User: The target is a eukaryotic peptidyl-tRNA hydrolase: MLVQYILLRGDLKWSQGALIAQACHASIACLFKYKDHPNVLKYTSDENLNRMHKVVLKVKDENELEAIHKTISDKHDCYLWHEQPENIPVCLACLPLEKDIIHPLVKHLPLFK

The starting antibody Fv, numbered sequentially along each chain: VH: EVKLVESGGDLVKPGGSLKLSCAASGFTFSRYYMSWVRQTPDKRLEWVATINLSGTRKYYPDSVKGRFTISRDNAKNTLYLQMSSLKSEDTAMYYCARNAFSGTGPFDYWGQGTTVTVSS VL: DIELTQSPSSLTVTAGEKVTMSCKSSQSLFRLYIEQDLLTWYQQKPGQPPKLLIYWASERYSGVPDRFTGSGSGRDFTLTISSVQAEDLAVYYCQNASVLSVTFGAGTKLELK

All structures and binding outcomes here are computed predictions, not measurements.

Is there any binding benefit from VL L100F?

Reply: None, it's a large predicted liability. In CDR-L3, L100 rests against the target's P85 and E86. The mutant has no reliable pose, perhaps because the ring is too bulky there.

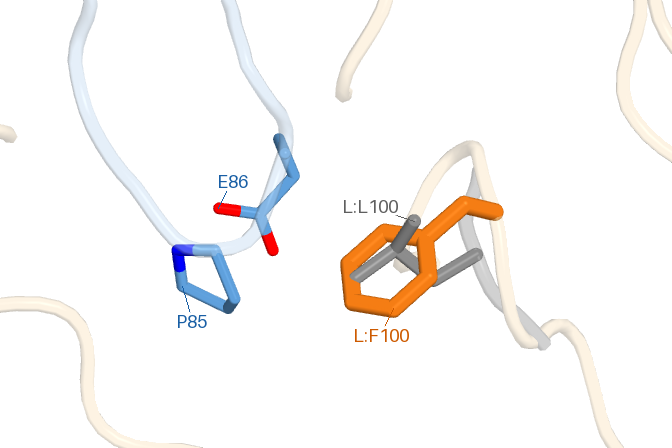
VL L100F near P85 and E86, with the old side chain gray, the new one orange and target residues blue. Here and below, any dashes link polar atoms that lie close in one sampled model; only those that persist from model to model count as bonds in the text.

User: Good or bad for binding: VL S98G?

Reply: Very bad, the prediction says. This CDR-L3 serine hydrogen-bonds to the target's E86. Glycine removes the hydroxyl and may loosen the loop, and no convincing complex emerges.

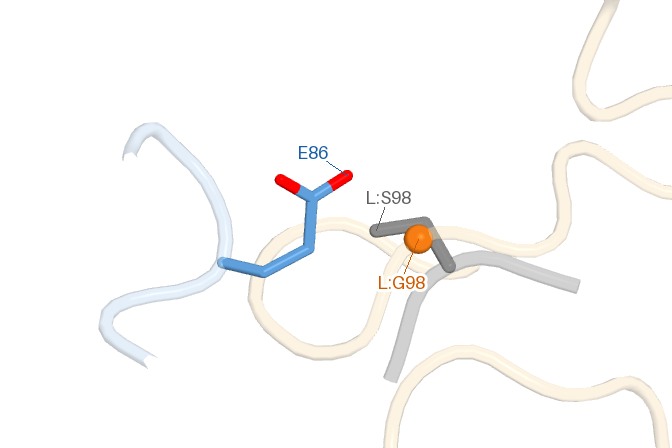
VL S98G near the target's E86.

User: How does VH L53K affect recognition of the target?

Reply: Predicted recognition suffers badly. In CDR-H2, L53 lies against the target's D61, E62 and N63. Lysine might seem suited to these acids, but its mutant finds no dependable pose. A long, charged side chain may not fit.

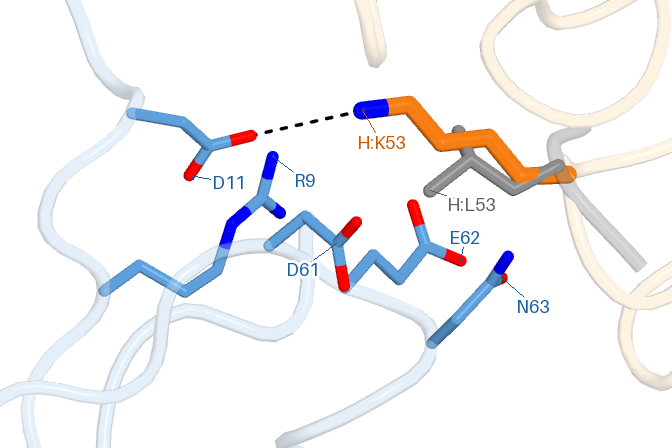
VH L53K with the target's R9, D11, D61, E62 and N63.

User: Does VL S98N bring any benefit?

Reply: No, a large predicted loss, with the pose left uncertain. Asparagine can donate hydrogen bonds too, so the bond to the target's E86 probably depends on serine's small size and geometry.

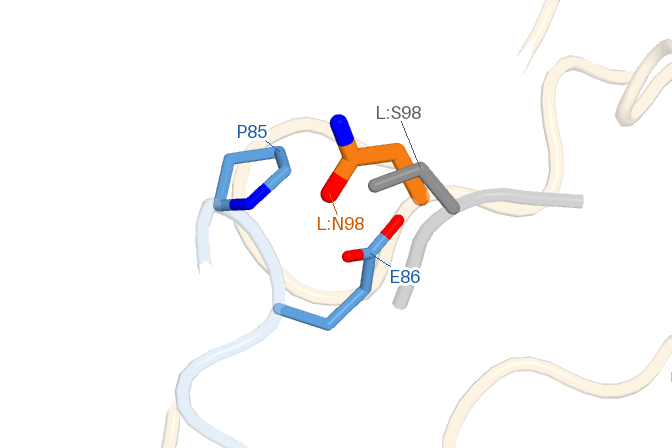
VL S98N near the target's P85 and E86.

User: Is VH R31Q good or bad?

Reply: Bad for predicted binding. In CDR-H1, R31 forms a salt bridge with the target's D61 and leans on K60 despite their like charges. Glutamine only grazes D61, and VH S102 loses its hydrogen bond to the target's R9. The attraction apparently outweighs the repulsion.

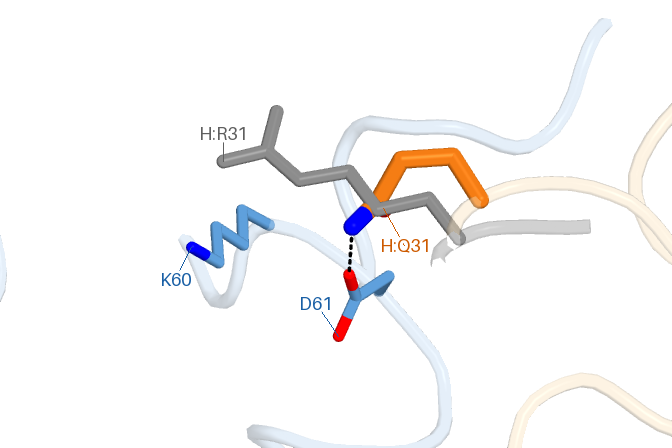
VH R31Q near the target's K60 and D61.

User: Help me understand the effect of VH S102I on recognition.

Reply: Recognition suffers severely in the prediction. Isoleucine cannot make this CDR-H3 serine's hydrogen bond to the target's R9, and the mutant cannot be placed with confidence. Its greasy bulk probably suits this polar spot poorly.

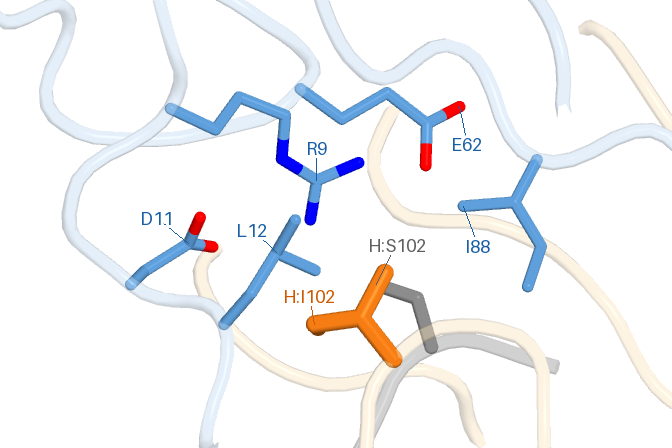
VH S102I with the target's R9, D11, L12, E62 and I88.

User: Any binding benefit from VL L100I?

Reply: Yes, a predicted benefit, and this mutant becomes the parent. Isoleucine touches the target's P85 and E86 just as leucine does, so the contacts don't explain the gain. Given the phenylalanine result, a compact, branched shape may fit best.

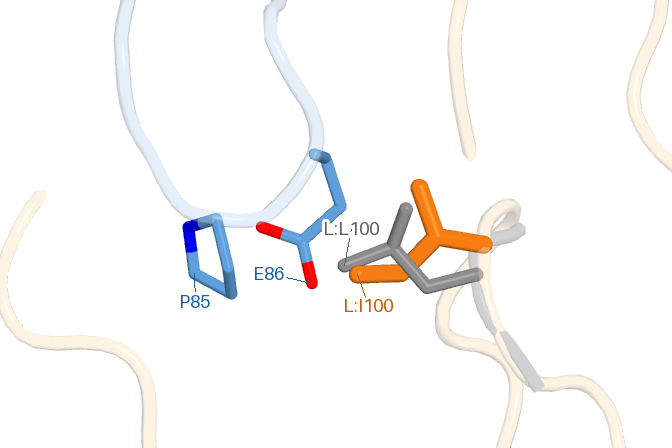
VL L100I near the target's P85 and E86.

User: Good or bad: VH T104D?

Reply: Very bad for modelled binding, with no trustworthy pose. In the parent, T104 of CDR-H3 sits against the target's I88. Aspartate probably puts an unwelcome charge beside that hydrophobic residue and the acidic E86.

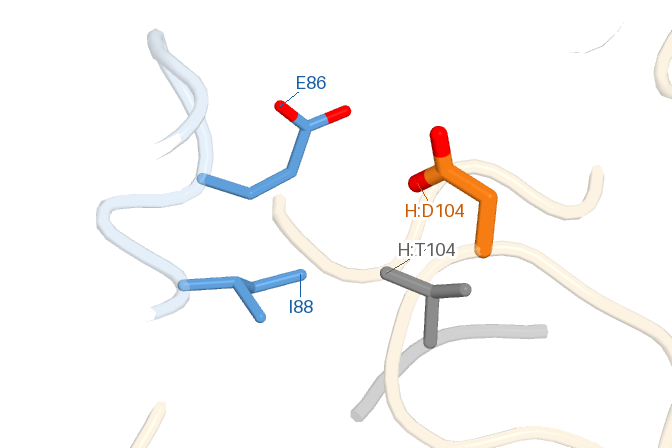
VH T104D near the target's E86 and I88.

User: What does VH L53G do to recognition?

Reply: Predicted recognition improves, and the edit joins VL L100I in the parent. Leucine's packing on the target's D61 and N63 shrinks to a light touch on N63. However, the backbones of VH S30 and S54 now hydrogen-bond to N63, and VH N52 bonds to the target's E66, which loses its salt bridge with VH R57. Removing the side chain seems to let the loops settle closer.

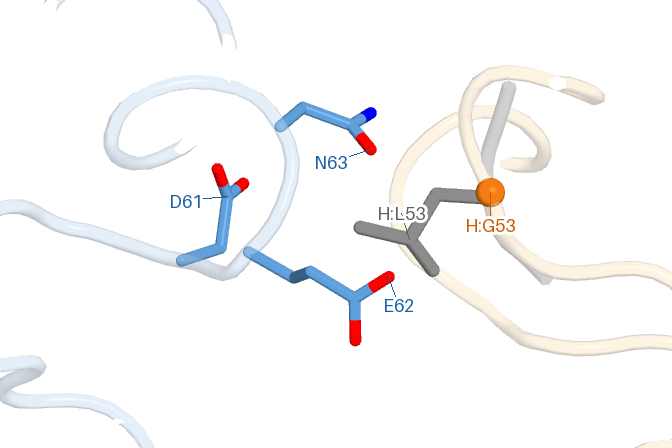
VH L53G near the target's D61, E62 and N63.

User: Is there any benefit from VH G53S?

Reply: None, it's a predicted liability. Serine only brushes the target's E62 and N63. VH R57 regains its bridge to the target's E66, but VH N52 and T56 lose their hydrogen bonds to it. Even a small side chain may disturb the arrangement glycine allows.

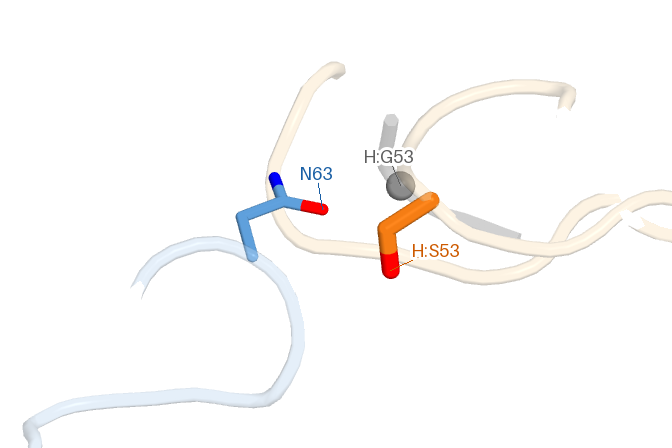
VH G53S near the target's N63.

User: Good or bad for binding: VH F101W?

Reply: Neither, by the prediction, so the parent keeps phenylalanine. Both rings lie against the target's K13 from CDR-H3. Lysine's hydrocarbon stretch presumably gains little from a larger aromatic partner.

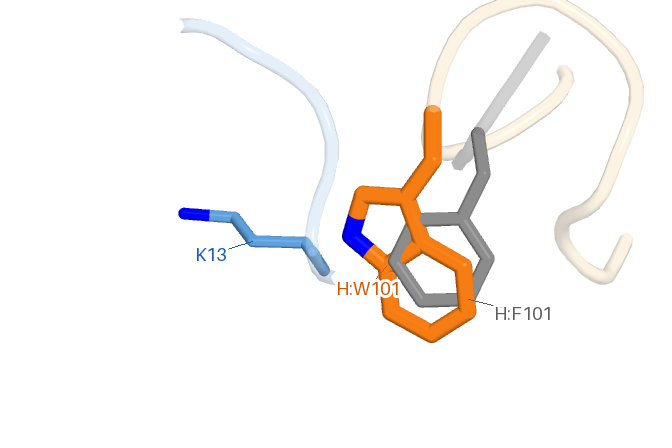
VH F101W near the target's K13.

User: How is recognition affected by VL Y33F?

Reply: It is predicted to suffer greatly. This CDR-L1 tyrosine packs against the target's W14, E83 and I88 and hydrogen-bonds to E86. Phenylalanine keeps W14 and E83, meets A18 and makes a backbone bond with S15, but loses I88 and E86.

The pose shifts, too. VL R31 stops packing on the target's P85 and E86, and VL S98 loses its E86 bond. New bonds from VH Y59 to the E86 backbone and from VH S102 to the target's D11 don't compensate. The tyrosine hydroxyl likely helps anchor VL.

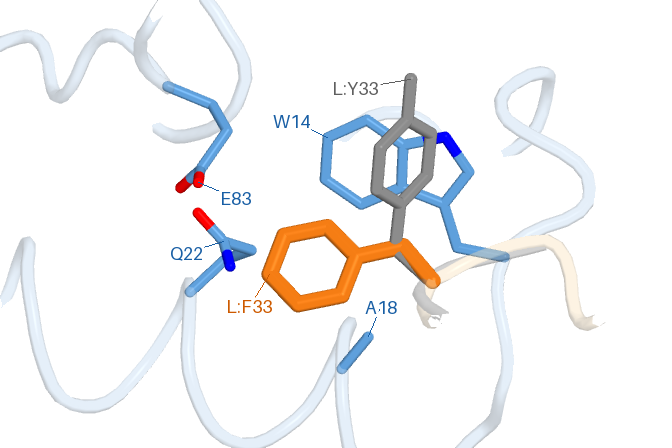
VL Y33F with the target's W14, A18, Q22 and E83, the old binder overlaid on the new pose.

User: Any benefit from VH R57T?

Reply: No predicted benefit or harm, and the parent stands. In CDR-H2, R57 forms a salt bridge with the target's E62 and hydrogen-bonds to the N87 backbone. Threonine makes no lasting contact, so those interactions appear dispensable.

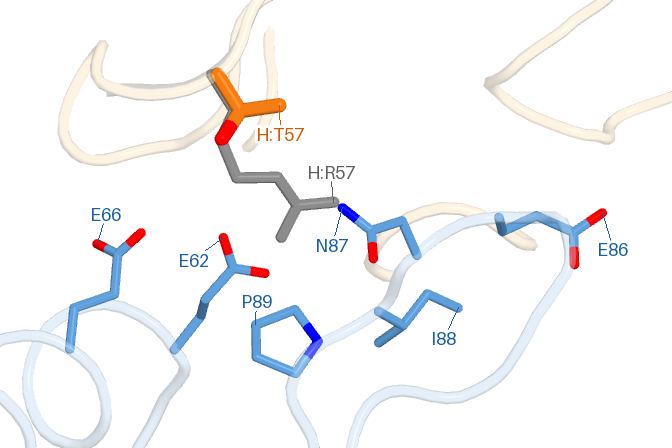
VH R57T with the target's E62, E66, E86, N87, I88 and P89.

User: Is VH Y33I good or bad?

Reply: Neither, as predicted binding is about level, and the edit isn't kept. This CDR-H1 tyrosine packs and hydrogen-bonds against the target's E62, while isoleucine has no stable contact. Other partners of E62, such as VH N52 and R57, may suffice.

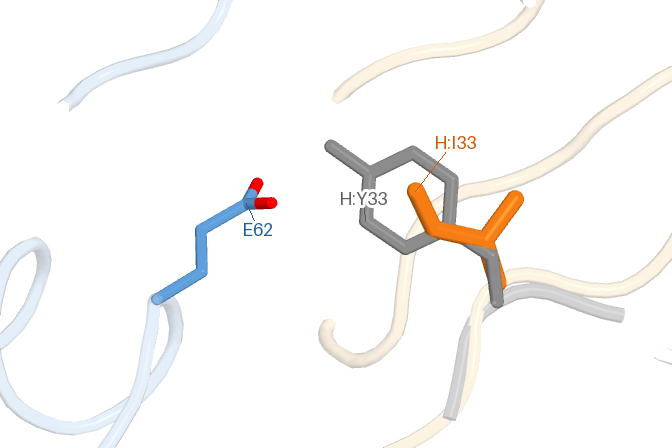
VH Y33I near the target's E62.

User: And the effect of VH Y33R on recognition?

Reply: Modelled recognition suffers. Arginine replaces tyrosine's contacts with a salt bridge to the target's E62, while VH R57 gains a hydrogen bond to the target's H82 and VL L38 meets its E86. These contacts don't explain the decline. Since isoleucine is tolerated, the added charge may be responsible.

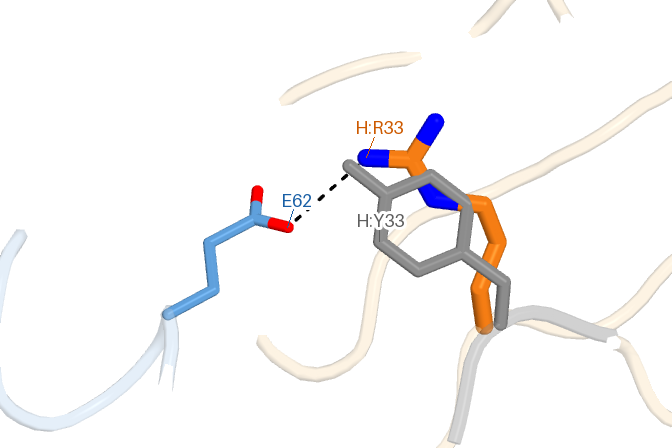
VH Y33R near the target's E62.

User: Which design is best overall, and what does this target want?

Reply: The best carries VH L53G + VL L100I and is predicted to bind far better than the start, with a moderately confident interface.

Its sequence is: VH: EVKLVESGGDLVKPGGSLKLSCAASGFTFSRYYMSWVRQTPDKRLEWVATINGSGTRKYYPDSVKGRFTISRDNAKNTLYLQMSSLKSEDTAMYYCARNAFSGTGPFDYWGQGTTVTVSS VL: DIELTQSPSSLTVTAGEKVTMSCKSSQSLFRLYIEQDLLTWYQQKPGQPPKLLIYWASERYSGVPDRFTGSGSGRDFTLTISSVQAEDLAVYYCQNASVISVTFGAGTKLELK

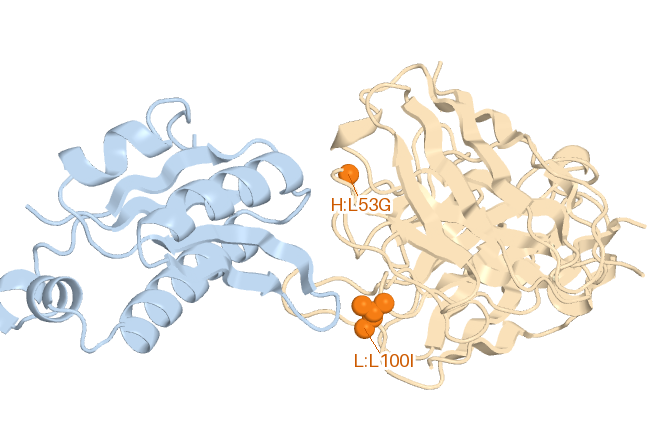
The whole final complex, with the target pale blue, the binder pale orange and the changed side chains as orange spheres.

Around the target's P85 and E86, the predictions favor hydroxyls at VL Y33 and S98 and a compact aliphatic side chain at VL I100. At the target's D61 to E66 stretch, they favor a positive VH R31 and glycine at VH 53, with neighboring residues hydrogen-bonding to N63 and E66. They also favor small, polar VH S102 facing the target's R9. Either tested ring at VH 101 suits the target's K13, and the side-chain contacts of VH Y33 and R57 look individually optional.

The predictions argue against losing those key hydroxyls, or placing phenylalanine at VL 100 or aspartate at VH 104. They also disfavor adding positive charge at VH 33 or 53 simply because the target is acidic there.